Tuning a minibinder against NirD

The target is the nitrite reductase small subunit NirD from an unclassified Thalassotalea.

Target sequence: MTDISIAKAHDKSWYAVCPKTELLKDAGVCALLKQQQIAIFHLERQQQLFAVSNYDPIGKAMVIYRGILGSVNDEPVIASPLYKQQFALTDGRCLQQEDMQLQTFDVRIENDMVEVLL

Starting binder: DFLEELKKIIKKDHESMDEMRERLQEVIKKMSPEEKKRISEEINEEFREEMKKKGLKMFLVLD

In silico complex, binder last:
């Protein structure tokens, strides 16, 4: 127990999801991890990864990973496939509906594996 | 034994992926870290193959 408490994120751990080669250029992938479905997007040109909840709180369905990647004022967004509301990938906020937000997660590539912090 | 249980869940038709995730988690939480490590590669391959048949880019994480 004591050795685990030295970790940088005290109650969190990095979980390996898939090899980086499974990442898609223009679409998301989804991880089933504990109690979560986590959508992961790789913006290859920007060398950026984003991870957000797969749950669309407006459409009330687990569909965000199938959304359409885009950019609004140079900010990366994901548009829900159901009603096309756009969520900023950096913080999860909905651009069209101020009180709606996706949960975001830290994500990285480590030793050629995509990892998510929970 | 856990390996066979997980394979059965992966191959069944579920009403939703969240239902499948819940059933998988019920089995996974009974397993020791050693058991998880021992079967991880085979289960991840089985899950990936099944998702591929369905055209889904989904990945299971054994914790």
């Amino acid at each position: 127990m004591t050795d685990i408490s030295i970790a940088k994120a005290h109650d969190k751990s990095w979980y390996a999801v898939c090899p980086k080669t499974e990442l898609l250029k223009d679409a998301g992938v989804c991880a089933l991890l504990k109690q979560q479905q986590i959508a992961i997007f790789h913006l290859e040109r920007q060398q950026q990864l984003f991870a957000v909840s797969n749950y669309d709180p407006i459409g009330k369905a687990m569909v965000i990973y199938r959304g359409i990647l885009g950019s609004v004022n140079d900010e990366p967004v994901i548009a829900s496939p159901l009603y096309k509301q756009q969520f900023a990938l950096t913080d999860g906020r909905c651009l069209q509906q101020e009180d709606m937000q996706l949960q975001t997660f830290d994500v990285r590539i480590e030793n050629d594996m995509v990892e998510v912090l929970l | 034994d856990f390996l066979e249980e997980l394979k059965k869940i992966i191959k069944k038709d579920h009403e939703s992926m969240d239902e499948m995730r819940e059933r998988l988690q019920e089995v996974i939480k009974k397993m020791s870290p050693e058991e998880k490590k021992r079967i991880s590669e085979e289960i991840n391959e089985e899950f990936r193959e099944e998702m591929k048949k369905k055209g889904l880019k989904m990945f299971l994480v054994l914790d």

All structures and binding effects here are model predictions and may differ from what experiments would show.

The first mutant is Arg48Trp, and modeling suggests that it loses much of its affinity for the target. Arg48, in the binder's third helix, forms a salt bridge with target Glu22, whereas the uncharged indole only grazes that residue. Binder Arg21 also loses its contacts. The acidic side chain apparently wants a positive partner, and the starting design remains the incumbent.

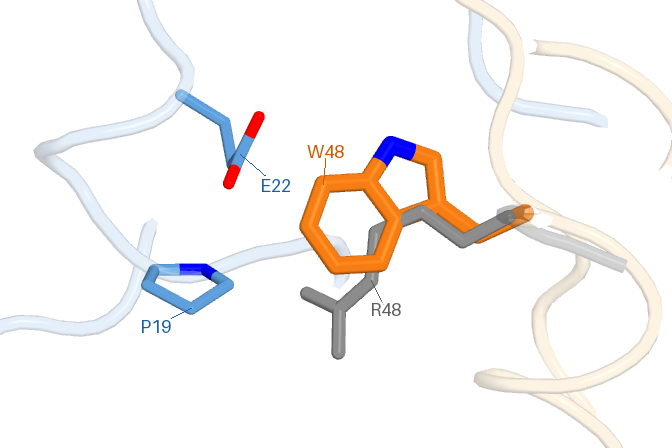
Arg48Trp near target Pro19 and Glu22, with the old side chain in gray, the new one in orange and target residues in blue. Only one of the repeated predictions is pictured each time, with dashes for its possible hydrogen bonds; the text follows the consensus of the predictions, so the two can differ.

With Leu60Gly, predicted binding drops sharply. Leu60 lies in the binder's strand and only brushes target Leu32, yet the mutant has no reliable docked position. So light a contact cannot explain the loss. The leucine may instead support the binder's own structure, which a flexible glycine would loosen.

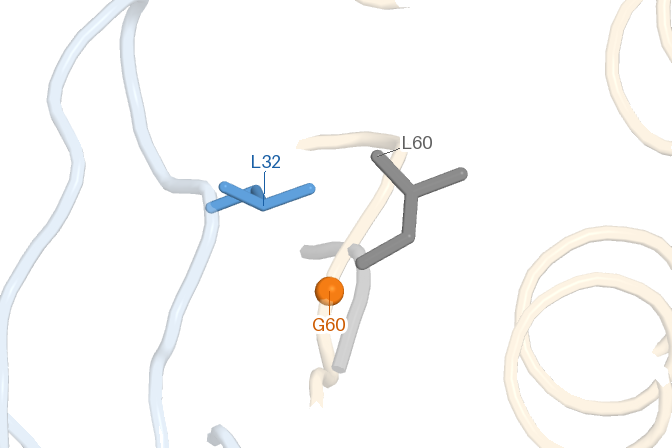
Leu60Gly beside target Leu32.

The prediction for Val61Gln is a large loss. Val61, also in the strand, rests against target Tyr15, Val17 and Leu33 while its backbone hydrogen-bonds to that of Leu32. With glutamine, no convincing complex forms. A longer, polar side chain is probably a poor fit for this hydrophobic patch.

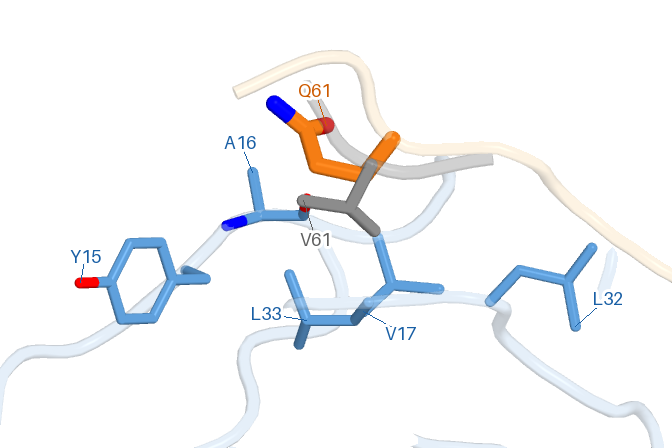
Val61Gln among target Tyr15, Ala16, Val17, Leu32 and Leu33.

With Asp63Asn, affinity will probably decrease. The binder's terminal Asp63 lies against target Tyr15 and Lys34 and forms a salt bridge with the lysine. Asparagine keeps only the tyrosine contact, and binder Arg21 slips off target Leu32. Since the two side chains are nearly the same shape, the missing charge is the likely cause.

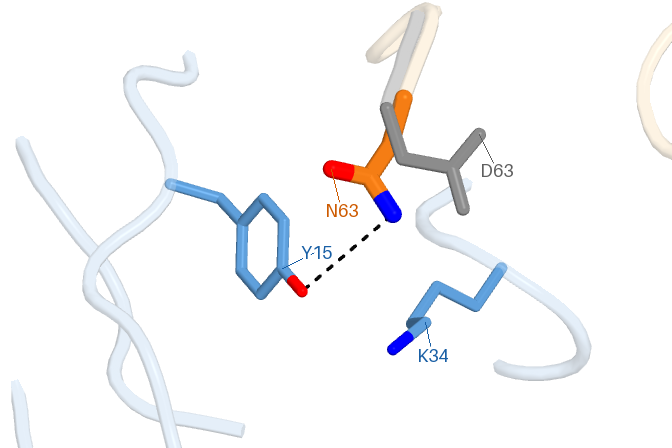
Asp63Asn with target Tyr15 and Lys34.

Modeling suggests that Phe47Leu together with Asp63Tyr costs a great deal of affinity. Phe47 reaches from the third helix to target Leu32, which the smaller leucine cannot hold steadily. Tyr63 stays against target Tyr15 but gives up Lys34. New contacts elsewhere, including binder Leu56 against target Tyr65, do not compensate, and either mutation could be responsible.

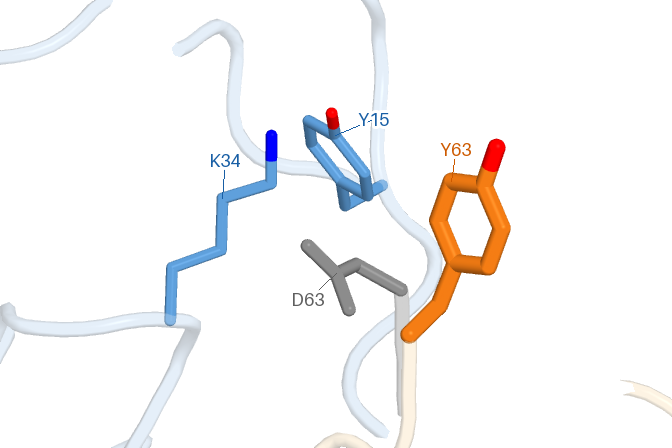
Asp63Tyr with target Tyr15 and Lys34.

When Leu60Met is paired with Val61Leu, binding falls steeply, per the model. The strand's hold on target Tyr15, Val17, Leu32 and Leu33 gives way to an uncertain placement. Both replacements are hydrophobic, so shape seems to matter in this stretch, although their effects cannot be separated here.

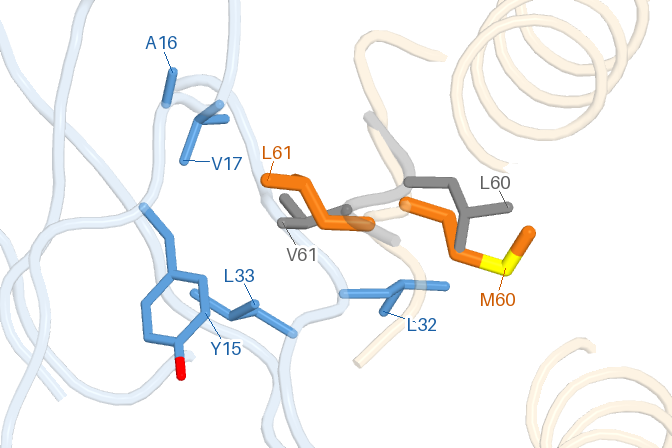
Leu60Met and Val61Leu near target Tyr15, Ala16, Val17, Leu32 and Leu33.

The computed verdict on Asp18Asn with Phe59His is a heavy loss. Asp18, in the binder's second helix, hydrogen-bonds to target Gln37, which asparagine hardly reaches. Phe59, in the strand, covers target Val17, Cys18, Glu22 and Val29 and pairs through its backbone with Cys30 and Leu32. Histidine keeps all of this except Val17. Its smaller, more polar ring may suit the surface less well, but both mutations could contribute.

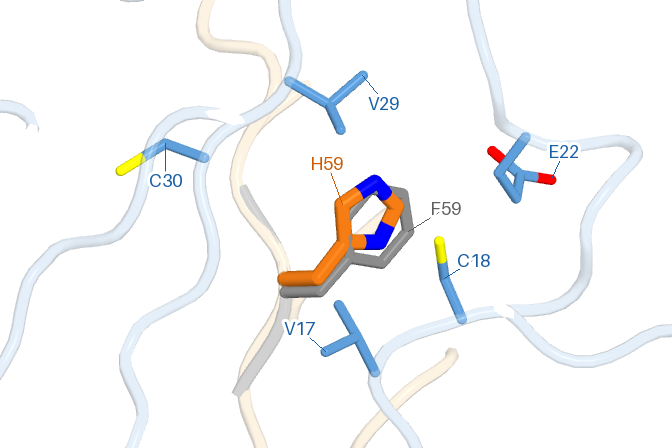
Phe59His with target Val17, Cys18, Glu22, Val29 and Cys30.

With Arg21Gln, affinity is expected to increase. From the second helix, Arg21 leans on target Leu32 and Gln35 and hydrogen-bonds to the backbone of Lys34. Glutamine gives up Gln35, keeps the rest, and adds hydrogen bonds to the Gln36 backbone and to Gln37. Binder Gln25 now engages the Lys34 backbone and Gln35, and binder Asp18 meets target Met62. A compact amide that both donates and accepts hydrogen bonds seems well matched to this polar turn. This mutant becomes the incumbent.

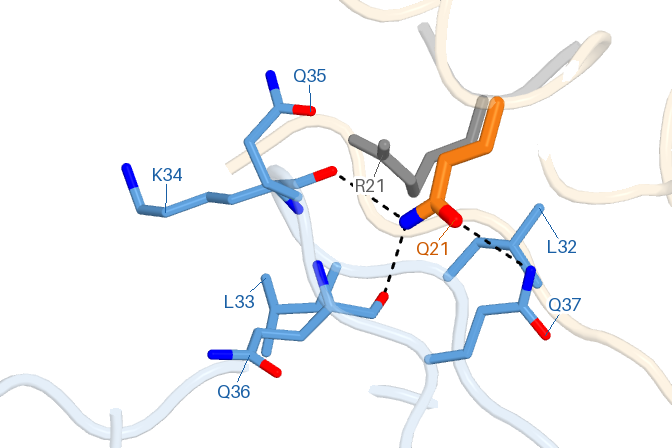
Arg21Gln beside the target segment from Leu32 to Gln37.

Modeling indicates that adding Gln25Glu lowers affinity. One helical turn beyond Gln21, the glutamate still lies against target Lys34 and Gln35, but its hydrogen bond moves from the Lys34 backbone to that of Gln35. Binder Gln21 loses its bond to Lys34 as well. A carboxylate cannot donate to a backbone carbonyl, which may explain the disturbance.

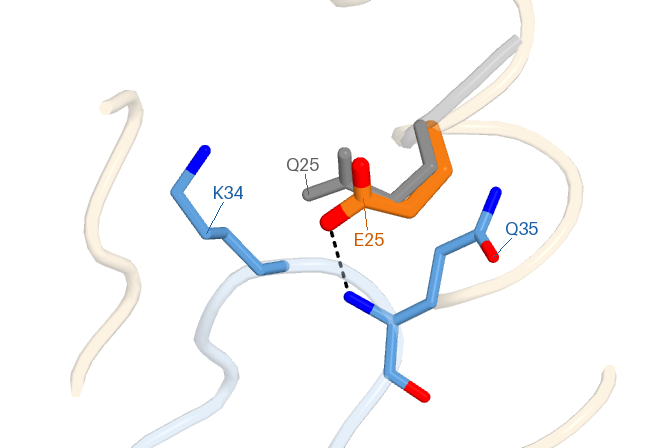
Gln25Glu with target Lys34 and Gln35.

Combine Gln21Ser with Phe59Asn, and modeled binding drops a long way. No dependable binding mode remains. Serine is probably too short for the hydrogen bonds of Gln21, and asparagine offers little nonpolar surface to target Val17 and Val29. The share of each is unknown.

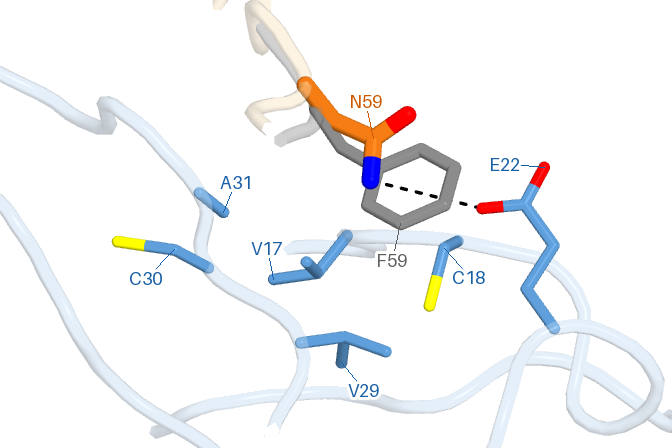
Phe59Asn with target Val17, Cys18, Glu22, Val29, Cys30 and Ala31.

For Val61Leu alone, the prediction is a large loss. Leucine keeps the contacts with target Tyr15, Val17 and Leu33 and the backbone pairing with Leu32. However, binder Gln21 and Gln25 lose their hydrogen bonds to target Lys34, and binder Asp63 loses its salt bridge. The extra bulk may nudge the binder out of place. Taken with Val61Gln, this suggests a site sized for valine, whose beta-branching also favors a strand.

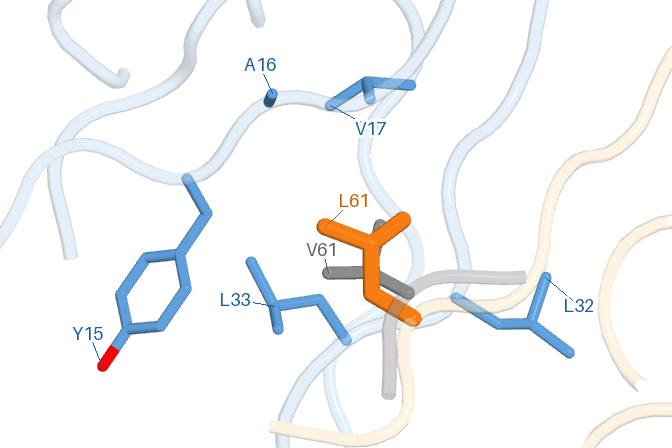
Val61Leu among target Tyr15, Ala16, Val17, Leu32 and Leu33.

Given Lys29Asn and Asp63Leu, affinity will probably decrease greatly. Binder Lys29, in the second helix, only skims target Gln35, and asparagine has no lasting contact. Leu63 touches target Tyr15, Leu33 and Lys34 but cannot form a salt bridge, and binder Gln21 and Gln25 lose their bonds to the Lys34 backbone. The result fits a preference for aspartate at position 63 without isolating it.

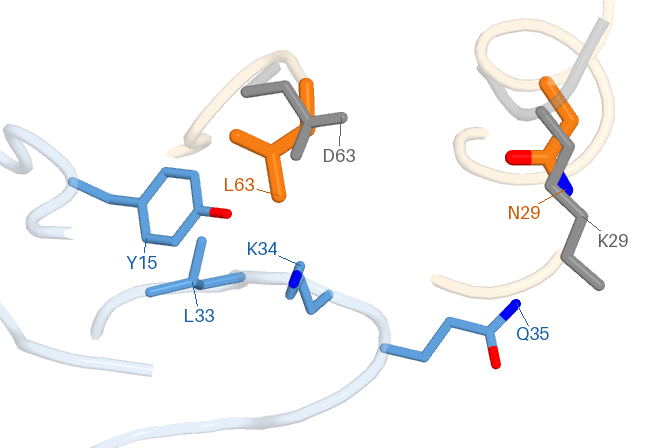
Asp63Leu and Lys29Asn near target Tyr15, Leu33, Lys34 and Gln35.

Modeling suggests that the binder loses affinity with Gln21Met and Met58Phe. Met21 lies against target Leu32 and Gln37 but makes none of glutamine's hydrogen bonds, and binder Gln25 lets go of target Lys34. In the strand, Met58 spans target Cys30, Leu32 and Tyr65, while the stiffer phenylalanine misses Leu32. Either change could account for the decline.

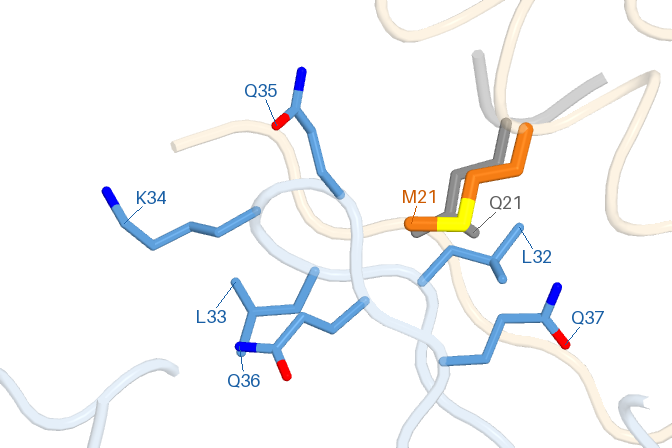
Gln21Met beside the target segment from Leu32 to Gln37.

With Lys57Val and Leu60Ser, binding plunges, per the model. Lys57, in the loop before the strand, forms a salt bridge with target Glu22, lies along Leu24 and Val29, and pairs through its backbone with Cys30. The mutant cannot be placed with any certainty. Valine lacks lysine's reach and charge, but losing Leu60 might suffice, as it does with glycine.

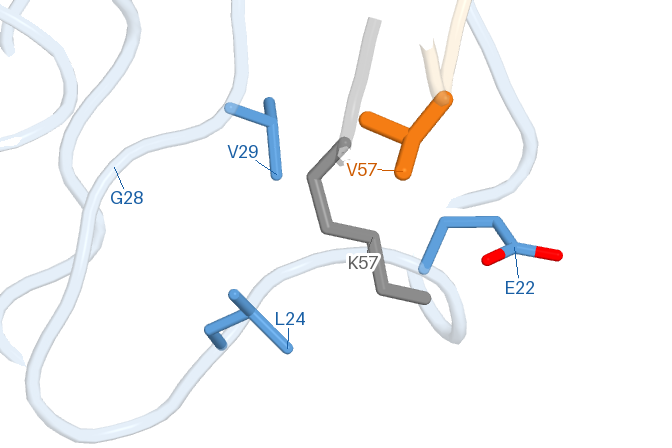
Lys57Val, laid onto the earlier design's pose, with target Glu22, Leu24, Gly28 and Val29.

The predicted result of Phe47Val is a major loss. Like leucine before it, valine fails to stay in contact with target Leu32, and binder Gln25 also parts from target Gln35. This single mutation suggests that the ring's size matters, both for reaching Leu32 and perhaps for the binder's internal packing.

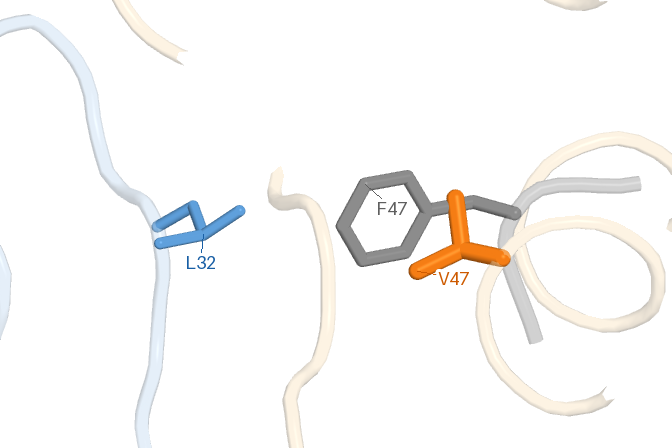
Phe47Val beside target Leu32.

With Asp18Gln and Lys57Arg, affinity will probably rise. Gln18 stays against target Met62 but drops the hydrogen bond to Gln37. Arg57 keeps target Leu24, Val29 and the Cys30 pairing, and trades the Glu22 salt bridge for contact with Tyr65 and a hydrogen bond to the Gly28 backbone. Binder Arg48 still pairs with Glu22, which may make the trade affordable. The gain comes even though binder Gln25 and Asp63 lose their polar links to target Lys34. Neither mutation can be credited alone, and both pass into the new incumbent.

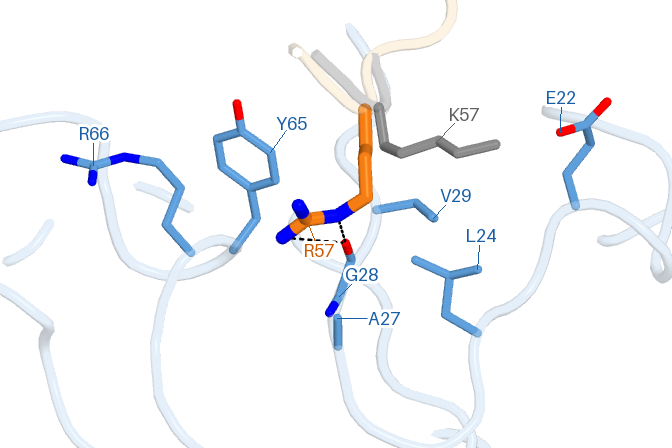
Lys57Arg with target Glu22, Leu24, Ala27, Gly28, Val29, Tyr65 and Arg66.

Modeling suggests that the binder roughly retains its affinity with Ile39Val. This position in the third helix has no persistent target contact with either side chain. Binder Phe59 loses touch with target Val17 at little apparent cost, and the incumbent stands.

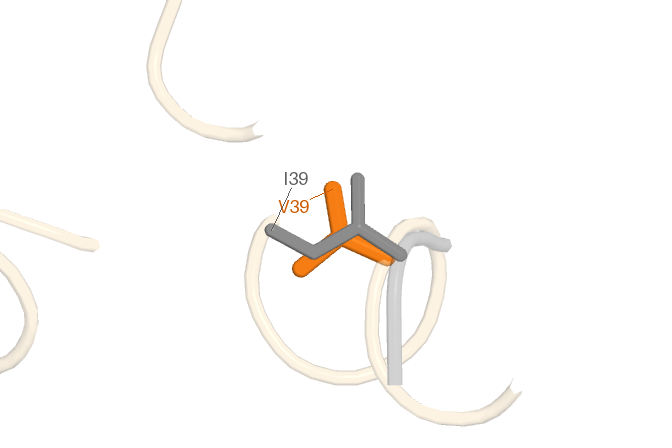
Ile39Val, with no target residue close enough to be drawn.

The best design overall carries Asp18Gln, Arg21Gln and Lys57Arg. It is predicted to bind far better than the starting design, and its interface is modeled with confidence.

Final binder: DFLEELKKIIKKDHESMQEMQERLQEVIKKMSPEEKKRISEEINEEFREEMKKKGLRMFLVLD

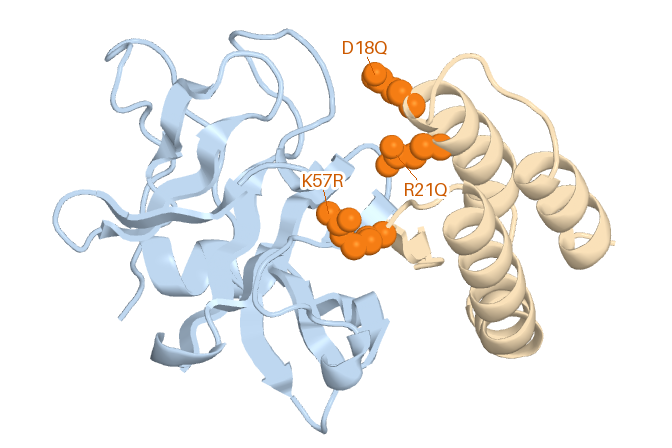
The final complex, with the target in pale blue, the binder in pale orange and the side chains that differ from the start as orange spheres.

The predictions favor a binder that pairs its backbone with target Cys30 and Leu32 and covers the neighboring hydrophobic surface with closely fitted side chains. On the binder, that means valine at 61 and phenylalanine at 47, with phenylalanine at 59 and methionine at 58 supported only by double mutants. Leu60 is worth keeping despite its slight contact. Around this core, they favor glutamines at 21 and 25 for the target's Lys34 to Gln37 turn, arginine at 48 for Glu22, and arginine at 57 in company with glutamine at 18. Aspartate is preferred at 63, although its salt bridge is absent from the best design. They disfavor larger or polar residues at 61, smaller ones at 47 or 60, an acid at 25, and loss of the positive charge at 48.